A binder for this site on a bacterial type II toxin-antitoxin toxin of the RelE/ParE family had to cover a chemically mixed surface. Aromatic and aliphatic side chains lay among lysines and asparagines on two helices and a neighboring strand. The problem was to shield the nonpolar patches from water while leaving the polar groups with partners.

Target sequence: MAYKIEWDIRAYRELKEINNKDAVRILNAVNKLYKQPYVSGEPLEGKFKGKYRMRVGDYRVIYWVKEDEKTVYIISVGHRKDIYR

The starting binder was a nanobody with this sequence: QVQLQESGGGLVQPGGSLRLSCAASGSISDSDIVGWYRQAPGKQREPVAISISRSRTDYAEPVKGRFTISRDNAQNKVYLQMNSLKPEDTAVYYCWLGSVRRGVNSWGQGTQVTVSS

Predicted complex (target, then binder):
Amino acid sequence: MAYKIEWDIRAYRELKEINNKDAVRILNAVNKLYKQPYVSGEPLEGKFKGKYRMRVGDYRVIYWVKEDEKTVYIISVGHRKDIYR
Amino acid sequence: QVQLQESGGGLVQPGGSLRLSCAASGSISDSDIVGWYRQAPGKQREPVAISISRSRTDYAEPVKGRFTISRDNAQNKVYLQMNSLKPEDTAVYYCWLGSVRRGVNSWGQGTQVTVSS
Repeated sequence: MAYKIEWDIRAYRELKEINNKDAVRILNAVNKLYKQPYVSGEPLEGKFKGKYRMRVGDYRVIYWVKEDEKTVYIISVGHRKDIYR
Repeated sequence: QVQLQESGGGLVQPGGSLRLSCAASGSISDSDIVGWYRQAPGKQREPVAISISRSRTDYAEPVKGRFTISRDNAQNKVYLQMNSLKPEDTAVYYCWLGSVRRGVNSWGQGTQVTVSS
């Protein structure tokens, strides 16, 4: 696999608050980031520059790509209404 | 850090059964997420059975009622019981572990399941 996937503990906690079907959809989408993390999501701007957002239904996944470690780090998972706080 | 090793794959006739086993090198807790994915030739790896926690489980539609995921935390093992196997179940099956405490996930190397006459 090209990139490892690592999760912030809080992002995992957020995932476990989501219903089973949507949580599995999010997990599947995140687990596909190993190939093309720069294409799978959109770059964020401003003070969040360097981070990415991927859409999964009504949910958003925020991550960054640690290129020197070949690691995608999952920062947060949440409903689109809540993710920008 | 956690290493995963699958076993139990092989060649089986349609309608047959197999039990896949996944040995983890470290502890598996009830809060960890465990699962099985599969990848058929020319297709993307897809989820088959995901246990979000010991009591929260989701199965892909094509395998509902035929496949059962389970875990044995005392033995650090995850299982996939596959019954009523069909040719379309032919794939490499991967064990996956999401360690909640450590915030990392691990993949096994995969085991081949072939369903054919």

Residues are numbered sequentially along each chain, without an antibody numbering scheme. All structures and changes in binding described here came from computation, and none was measured.

In the starting model, the binder's CDR1 met target Y12, K16 and L27, while CDR2 lay along the target from K16 to V24. CDR3 reached the strand at target I5 to W7 and also touched the helices. Binder framework residues Y37, Q44 and P47 contacted the target between V24 and K32.

The G98L+V100S variant showed greatly improved predicted binding over the starting design. In CDR3, G98 had only grazed target Y12, whereas leucine packed against both W7 and Y12. Serine at 100 kept valine's contact with Y12. Binder S31 and I33 gained backbone hydrogen bonds to target Y12, and I33 now packed on K16, although framework Q44 and P47 lost their contacts with target K32 and V24, respectively. Burying a leucine against two aromatic rings plausibly helped, but neither replacement was tried alone. Both were carried forward.

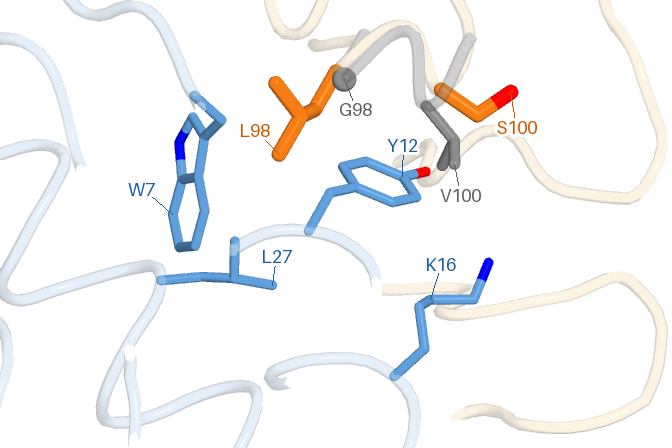
G98L and V100S in the binder near target W7, Y12, K16 and L27, with old side chains gray, new ones orange and target residues blue. Each close-up shows one of several predicted models, with close polar atoms joined by dashes; the text counts only contacts that most of the models share.

I33K was a large predicted loss against the best design so far. The CDR1 isoleucine had packed against target Y12, K16 and L27, with its backbone hydrogen-bonded to Y12. The lysine variant could not be placed reliably on the target. A positive charge probably fitted poorly in a largely nonpolar spot beside another lysine, and I33 was retained.

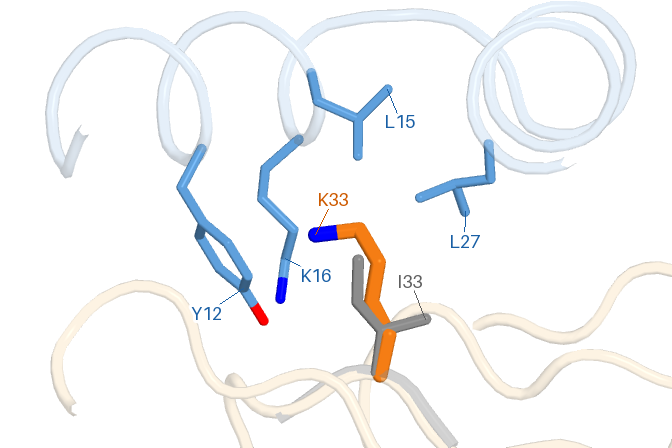
I33K near target Y12, L15, K16 and L27, with the variant laid onto the earlier design's pose.

For L98D, binding was expected to be much weaker than that of the best design so far. Aspartate made a hydrogen bond to target W7 and a backbone hydrogen bond to Y12, but gave up leucine's packing on both rings. Backbone bonds from binder I52 to target K16 and from binder G103 to target W7 also disappeared. The new polar contacts apparently could not repay the cost of drawing a carboxylate out of water, so leucine stayed.

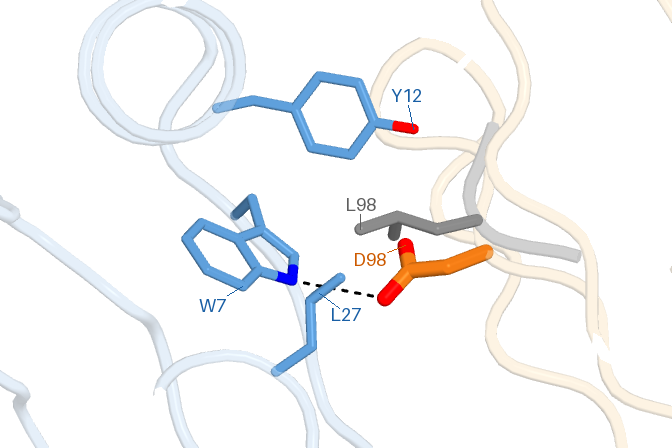
L98D beside target W7, Y12 and L27.

The S53P+R56D+G103I+N105K variant showed sharply reduced predicted binding and was discarded. In CDR2, S53 had scarcely met the target, but R56 had hydrogen-bonded to target N20 and the backbone of K16 and I18. In CDR3, G103 had paired backbone to backbone with target W7, and N105 had bonded to target N31. No dependable binding mode emerged for the variant. Reversing the charge at 56 was one plausible cause among the four replacements.

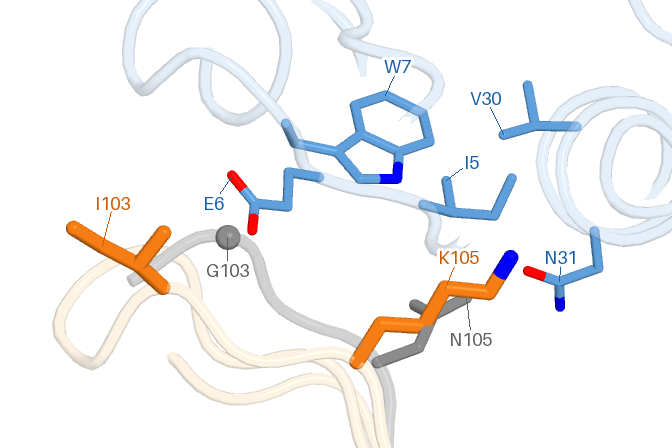
N105K and G103I near target I5, E6, W7, V30 and N31, with the variant laid onto the earlier design's pose.

R56H was a large loss for modelled binding. Histidine still bonded to and packed against target N20, but no longer bonded to the backbone of K16 and I18. Binder I33 also lost its bond to target Y12 and its packing on K16, and new contacts from binder Y37 and N105 did not compensate. Arginine's long reach and multiple donors likely suited the backbone carbonyls at this helix end, and it was kept.

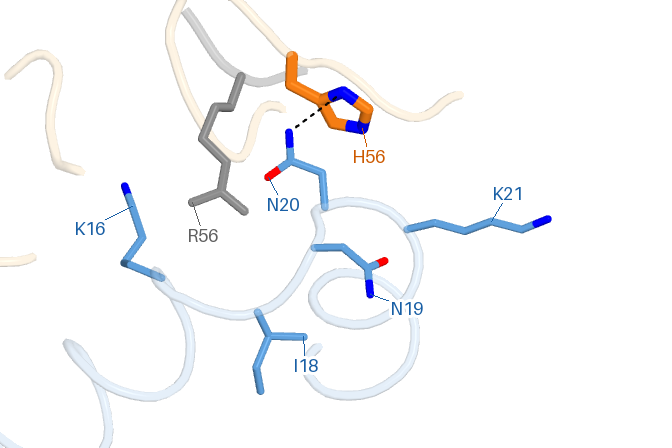
R56H beside target K16, I18, N19, N20 and K21.

With D58E, binding was expected to be stronger than that of the best design so far. Aspartate in CDR2 had packed only on target V24, while glutamate, one methylene longer, also lay against N20 and K21. Binder Q44 and P47 recovered their contacts with target K32 and V24. The extra reach probably explained the gain, since the contact with K21 was modelled as packing, with no salt bridge. This became the best design so far.

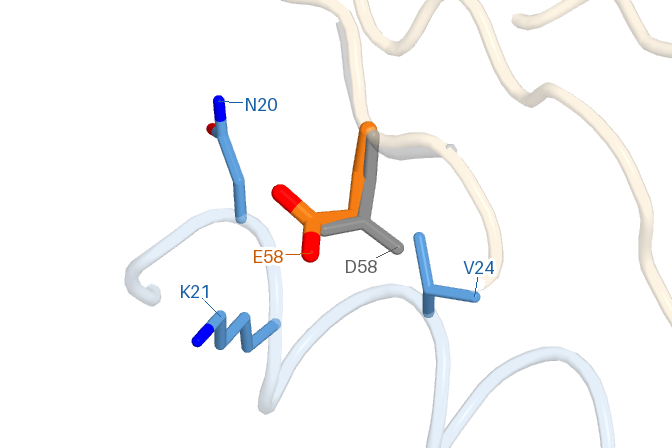
D58E beside target N20, K21 and V24.

The I33H+S99Y variant showed much weaker predicted binding and was set aside. The nanobody adopted a different pose, in which histidine bonded to and packed on target Y38 in place of isoleucine's contacts with Y12, K16 and L27. In CDR3, S99 had been marginal to the interface, and tyrosine found no consistent partner. Losing the nonpolar side chain at 33 may have unseated the original pose, although the tyrosine could have contributed.

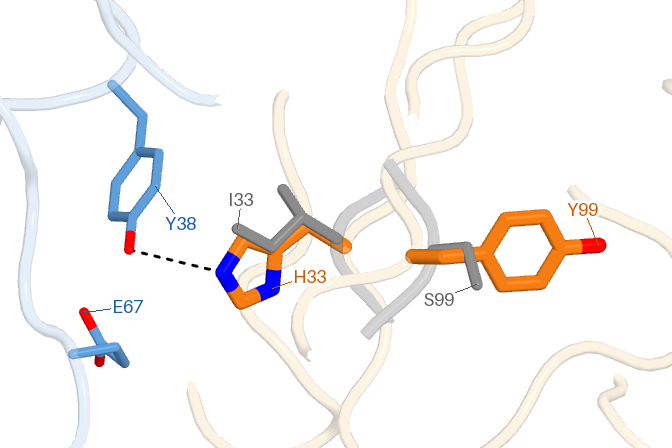
I33H and S99Y with target Y38 and E67, the old binder laid onto the new pose.

I33S+I52V+T57L+S99R was a large predicted loss. It shrank I33 and also I52, which had packed on target K16 and N20. It also replaced T57, whose backbone had bonded to target N20, and put a charge at the peripheral position 99. The complex could not be modelled with confidence. Thinner packing in both CDR1 and CDR2 was a reasonable explanation, but the effects could not be separated, and none of these replacements was kept.

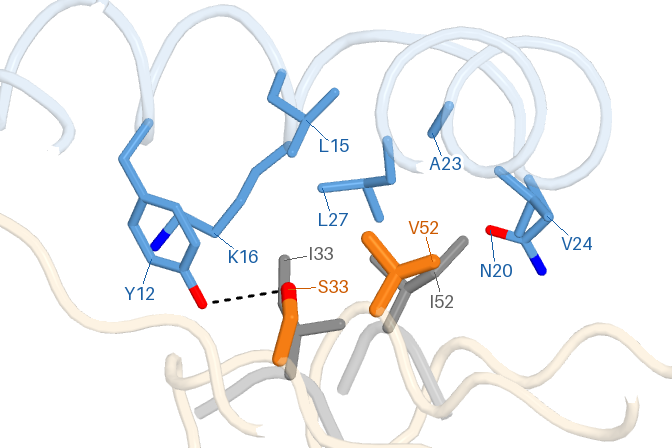
I52V and I33S near target Y12, L15, K16, N20, A23, V24 and L27.

For S31N+R56F, expected binding fell far below that of the best design so far. Asparagine at binder position 31 preserved the backbone bonds to target Y12 and K16. Phenylalanine packed on target N20, but its ring could make none of arginine's hydrogen bonds. Binder I33 again lost its bond to target Y12 and its packing on K16. The resemblance to R56H pointed toward position 56, and the pair was dropped.

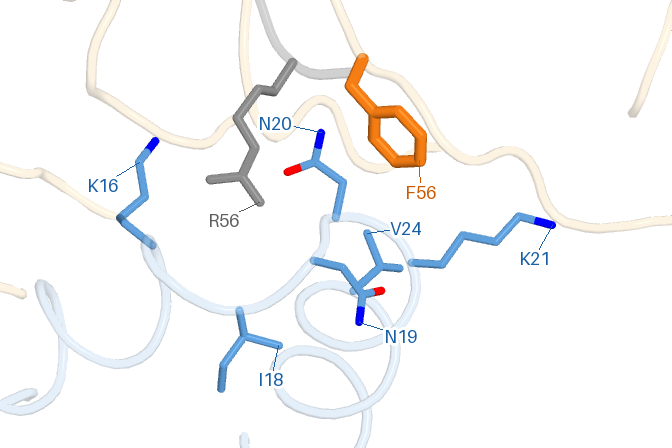
R56F among target K16, I18, N19, N20, K21 and V24.

The S31I+D32N variant showed reduced predicted binding and was not carried forward. Isoleucine kept serine's backbone bonds to target Y12 and K16, and binder residue 32 only brushed Y12 in either form. The contacts did not explain the decline, though removing a negative charge near a lysine-rich surface might have mattered.

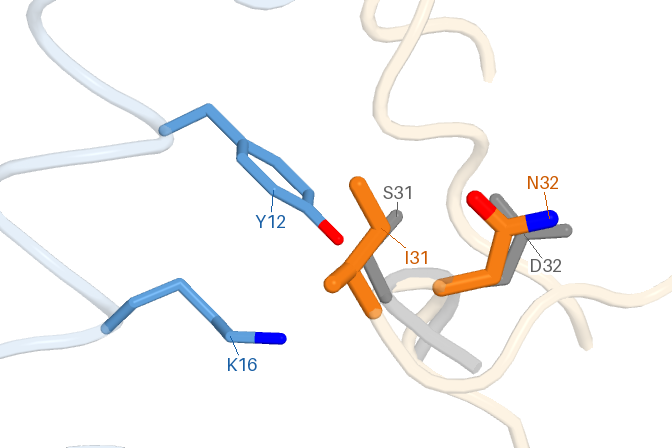
S31I and D32N near target Y12 and K16.

S31I+G103I was also a loss for predicted binding. The backbone bonds at both positions survived, and isoleucine at 103 added packing on target W7, I9 and Y12. Elsewhere, binder I33 and T57 lost their backbone bonds to target Y12 and N20, respectively. The added bulk may have shifted the nanobody, or S31I, shared with the previous design, may have been responsible. Neither replacement was kept.

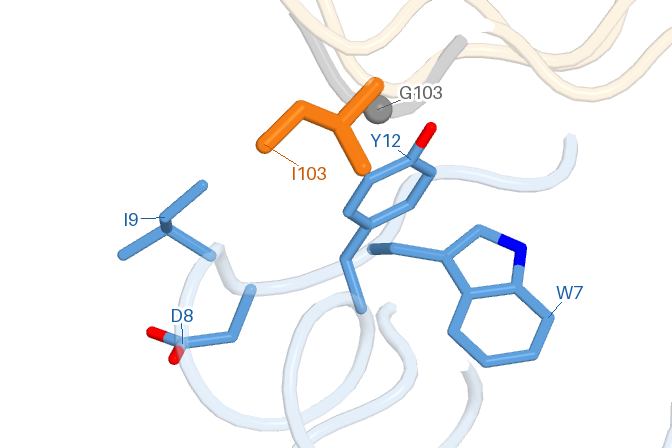
G103I beside target W7, D8, I9 and Y12.

For S31L+L98F, binding was expected to be far weaker than that of the best design so far. Position 31 again kept its backbone bonds, and phenylalanine extended the packing at 98 from target W7 and Y12 to L27. However, binder I33 lost its bond to target Y12, and binder W96 and N105 lost their contacts with target N31. The ring may have crowded a space that leucine already filled, although S31L could have shared the blame. The pair was discarded.

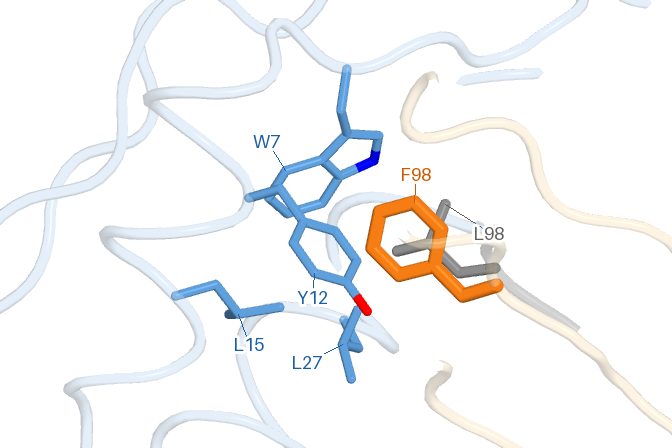
L98F among target W7, Y12, L15 and L27.

The S99D variant showed essentially unchanged predicted binding. Like serine, aspartate hardly reached target Y12, so its charge presumably remained in water. The best design so far stayed as it was.

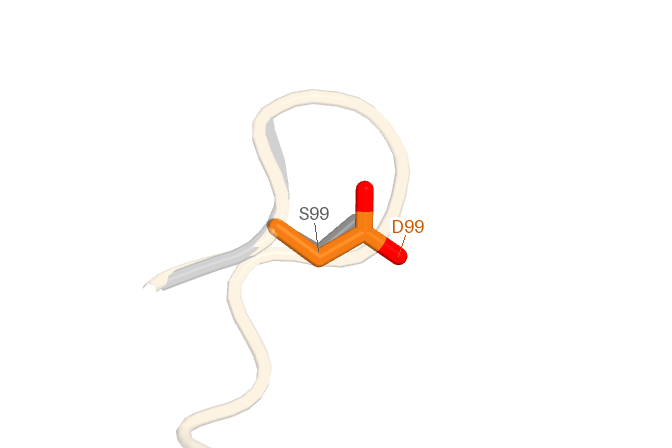
S99D, with no target residue close enough to be drawn.

R56K+R102G was a predicted loss and was not retained. Lysine preserved the positive charge at 56 and packed on target N20, but made none of arginine's hydrogen bonds, and binder T57 lost its backbone bond to N20. Position 102 in CDR3 remained at the fringe of target W7. Although R102G was not isolated, the result suggested that charge alone could not stand in for the guanidinium group at 56.

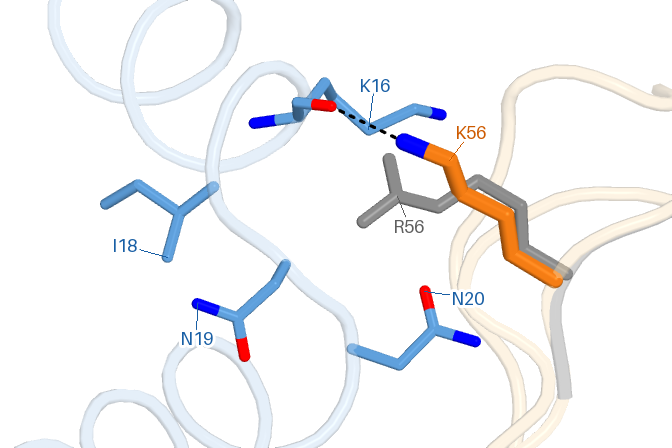
R56K beside target K16, I18, N19 and N20.

With S31D+I52F+S99D+N105S, binding was expected to exceed that of the best design so far. Phenylalanine at 52 kept the backbone bond to target K16 and the packing on N20, and exchanged packing on K16 for A23, V24 and L27. Binder I33, in turn, no longer packed on L27. Aspartate at 31 kept that position's backbone bonds, aspartate at 99 remained peripheral, and serine at 105 gave up the bond to target N31. The ring's coverage of a nonpolar helix face was a likely contributor, perhaps helped by negative charge near target K16. Only S99D had been tried alone, with no appreciable effect, and all four replacements were carried forward.

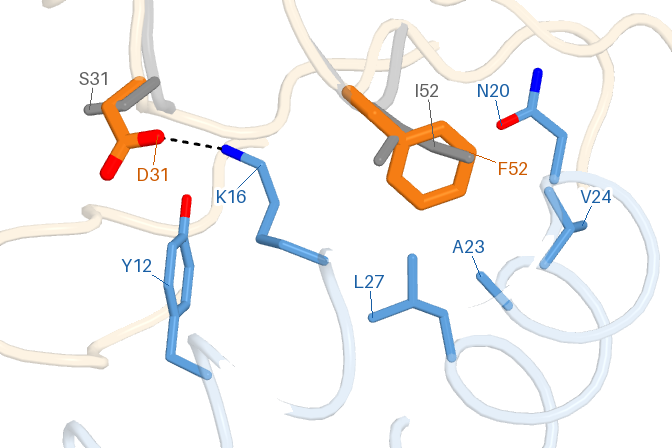
I52F and S31D near target Y12, K16, N20, A23, V24 and L27.

S100D showed greatly reduced predicted binding. Aspartate packed against target Y12 as serine had, so the contacts offered no explanation. A carboxylate may have been costly against the aromatic ring, particularly next to binder D99, and serine was retained.

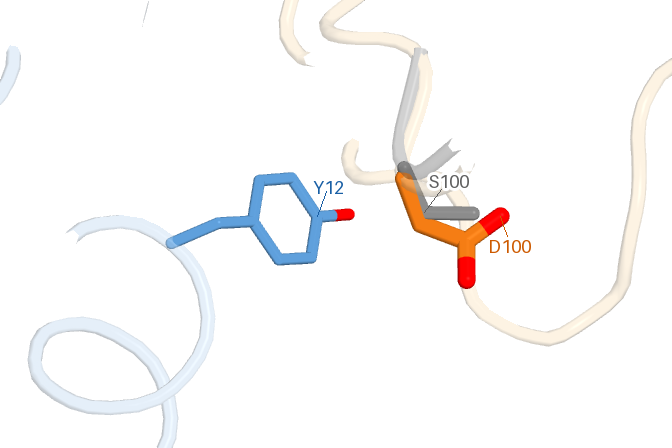
S100D beside target Y12.

The best design overall carried S31D+I52F+D58E+G98L+S99D+V100S+N105S. It had a confidently modelled interface and was predicted to bind far better than the starting nanobody.

Final sequence: QVQLQESGGGLVQPGGSLRLSCAASGSISDDDIVGWYRQAPGKQREPVAISFSRSRTEYAEPVKGRFTISRDNAQNKVYLQMNSLKPEDTAVYYCWLLDSRRGVSSWGQGTQVTVSS

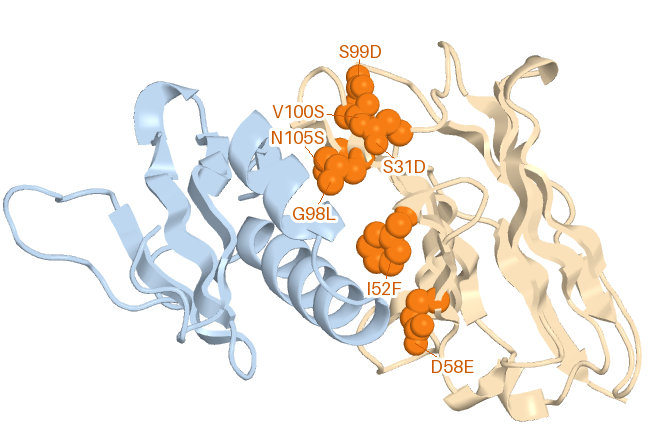
The whole final complex, with the target pale blue, the binder pale orange and side chains that differ from the start as orange spheres.

The predictions favored a binder that covered the target's nonpolar patches with well-fitted side chains: leucine at 98 against W7 and Y12, isoleucine at 33 against Y12 and K16, and, on the evidence of a combined design, phenylalanine at 52 across A23, V24 and L27. At the polar end of the site, they favored arginine at binder position 56 for the target backbone at K16 and I18, and glutamate at 58 for its reach to target N20 and K21. Backbone hydrogen bonds from binder positions 31, 33, 52, 57 and 103 supported this arrangement, as did W96 and framework residues Y37, Q44, P47 and W107 along the target's second helix.

Binder position 99 tolerated aspartate, whereas the predictions disfavored lysine at 33, aspartate at 98 or 100, and every design that lacked R56. Designs with a bulky hydrophobe at 31, isoleucine at 103 or phenylalanine at 98 also fared poorly, although these were tried only in combination. Added packing was not enough to improve predicted binding when the surrounding backbone hydrogen bonds were lost.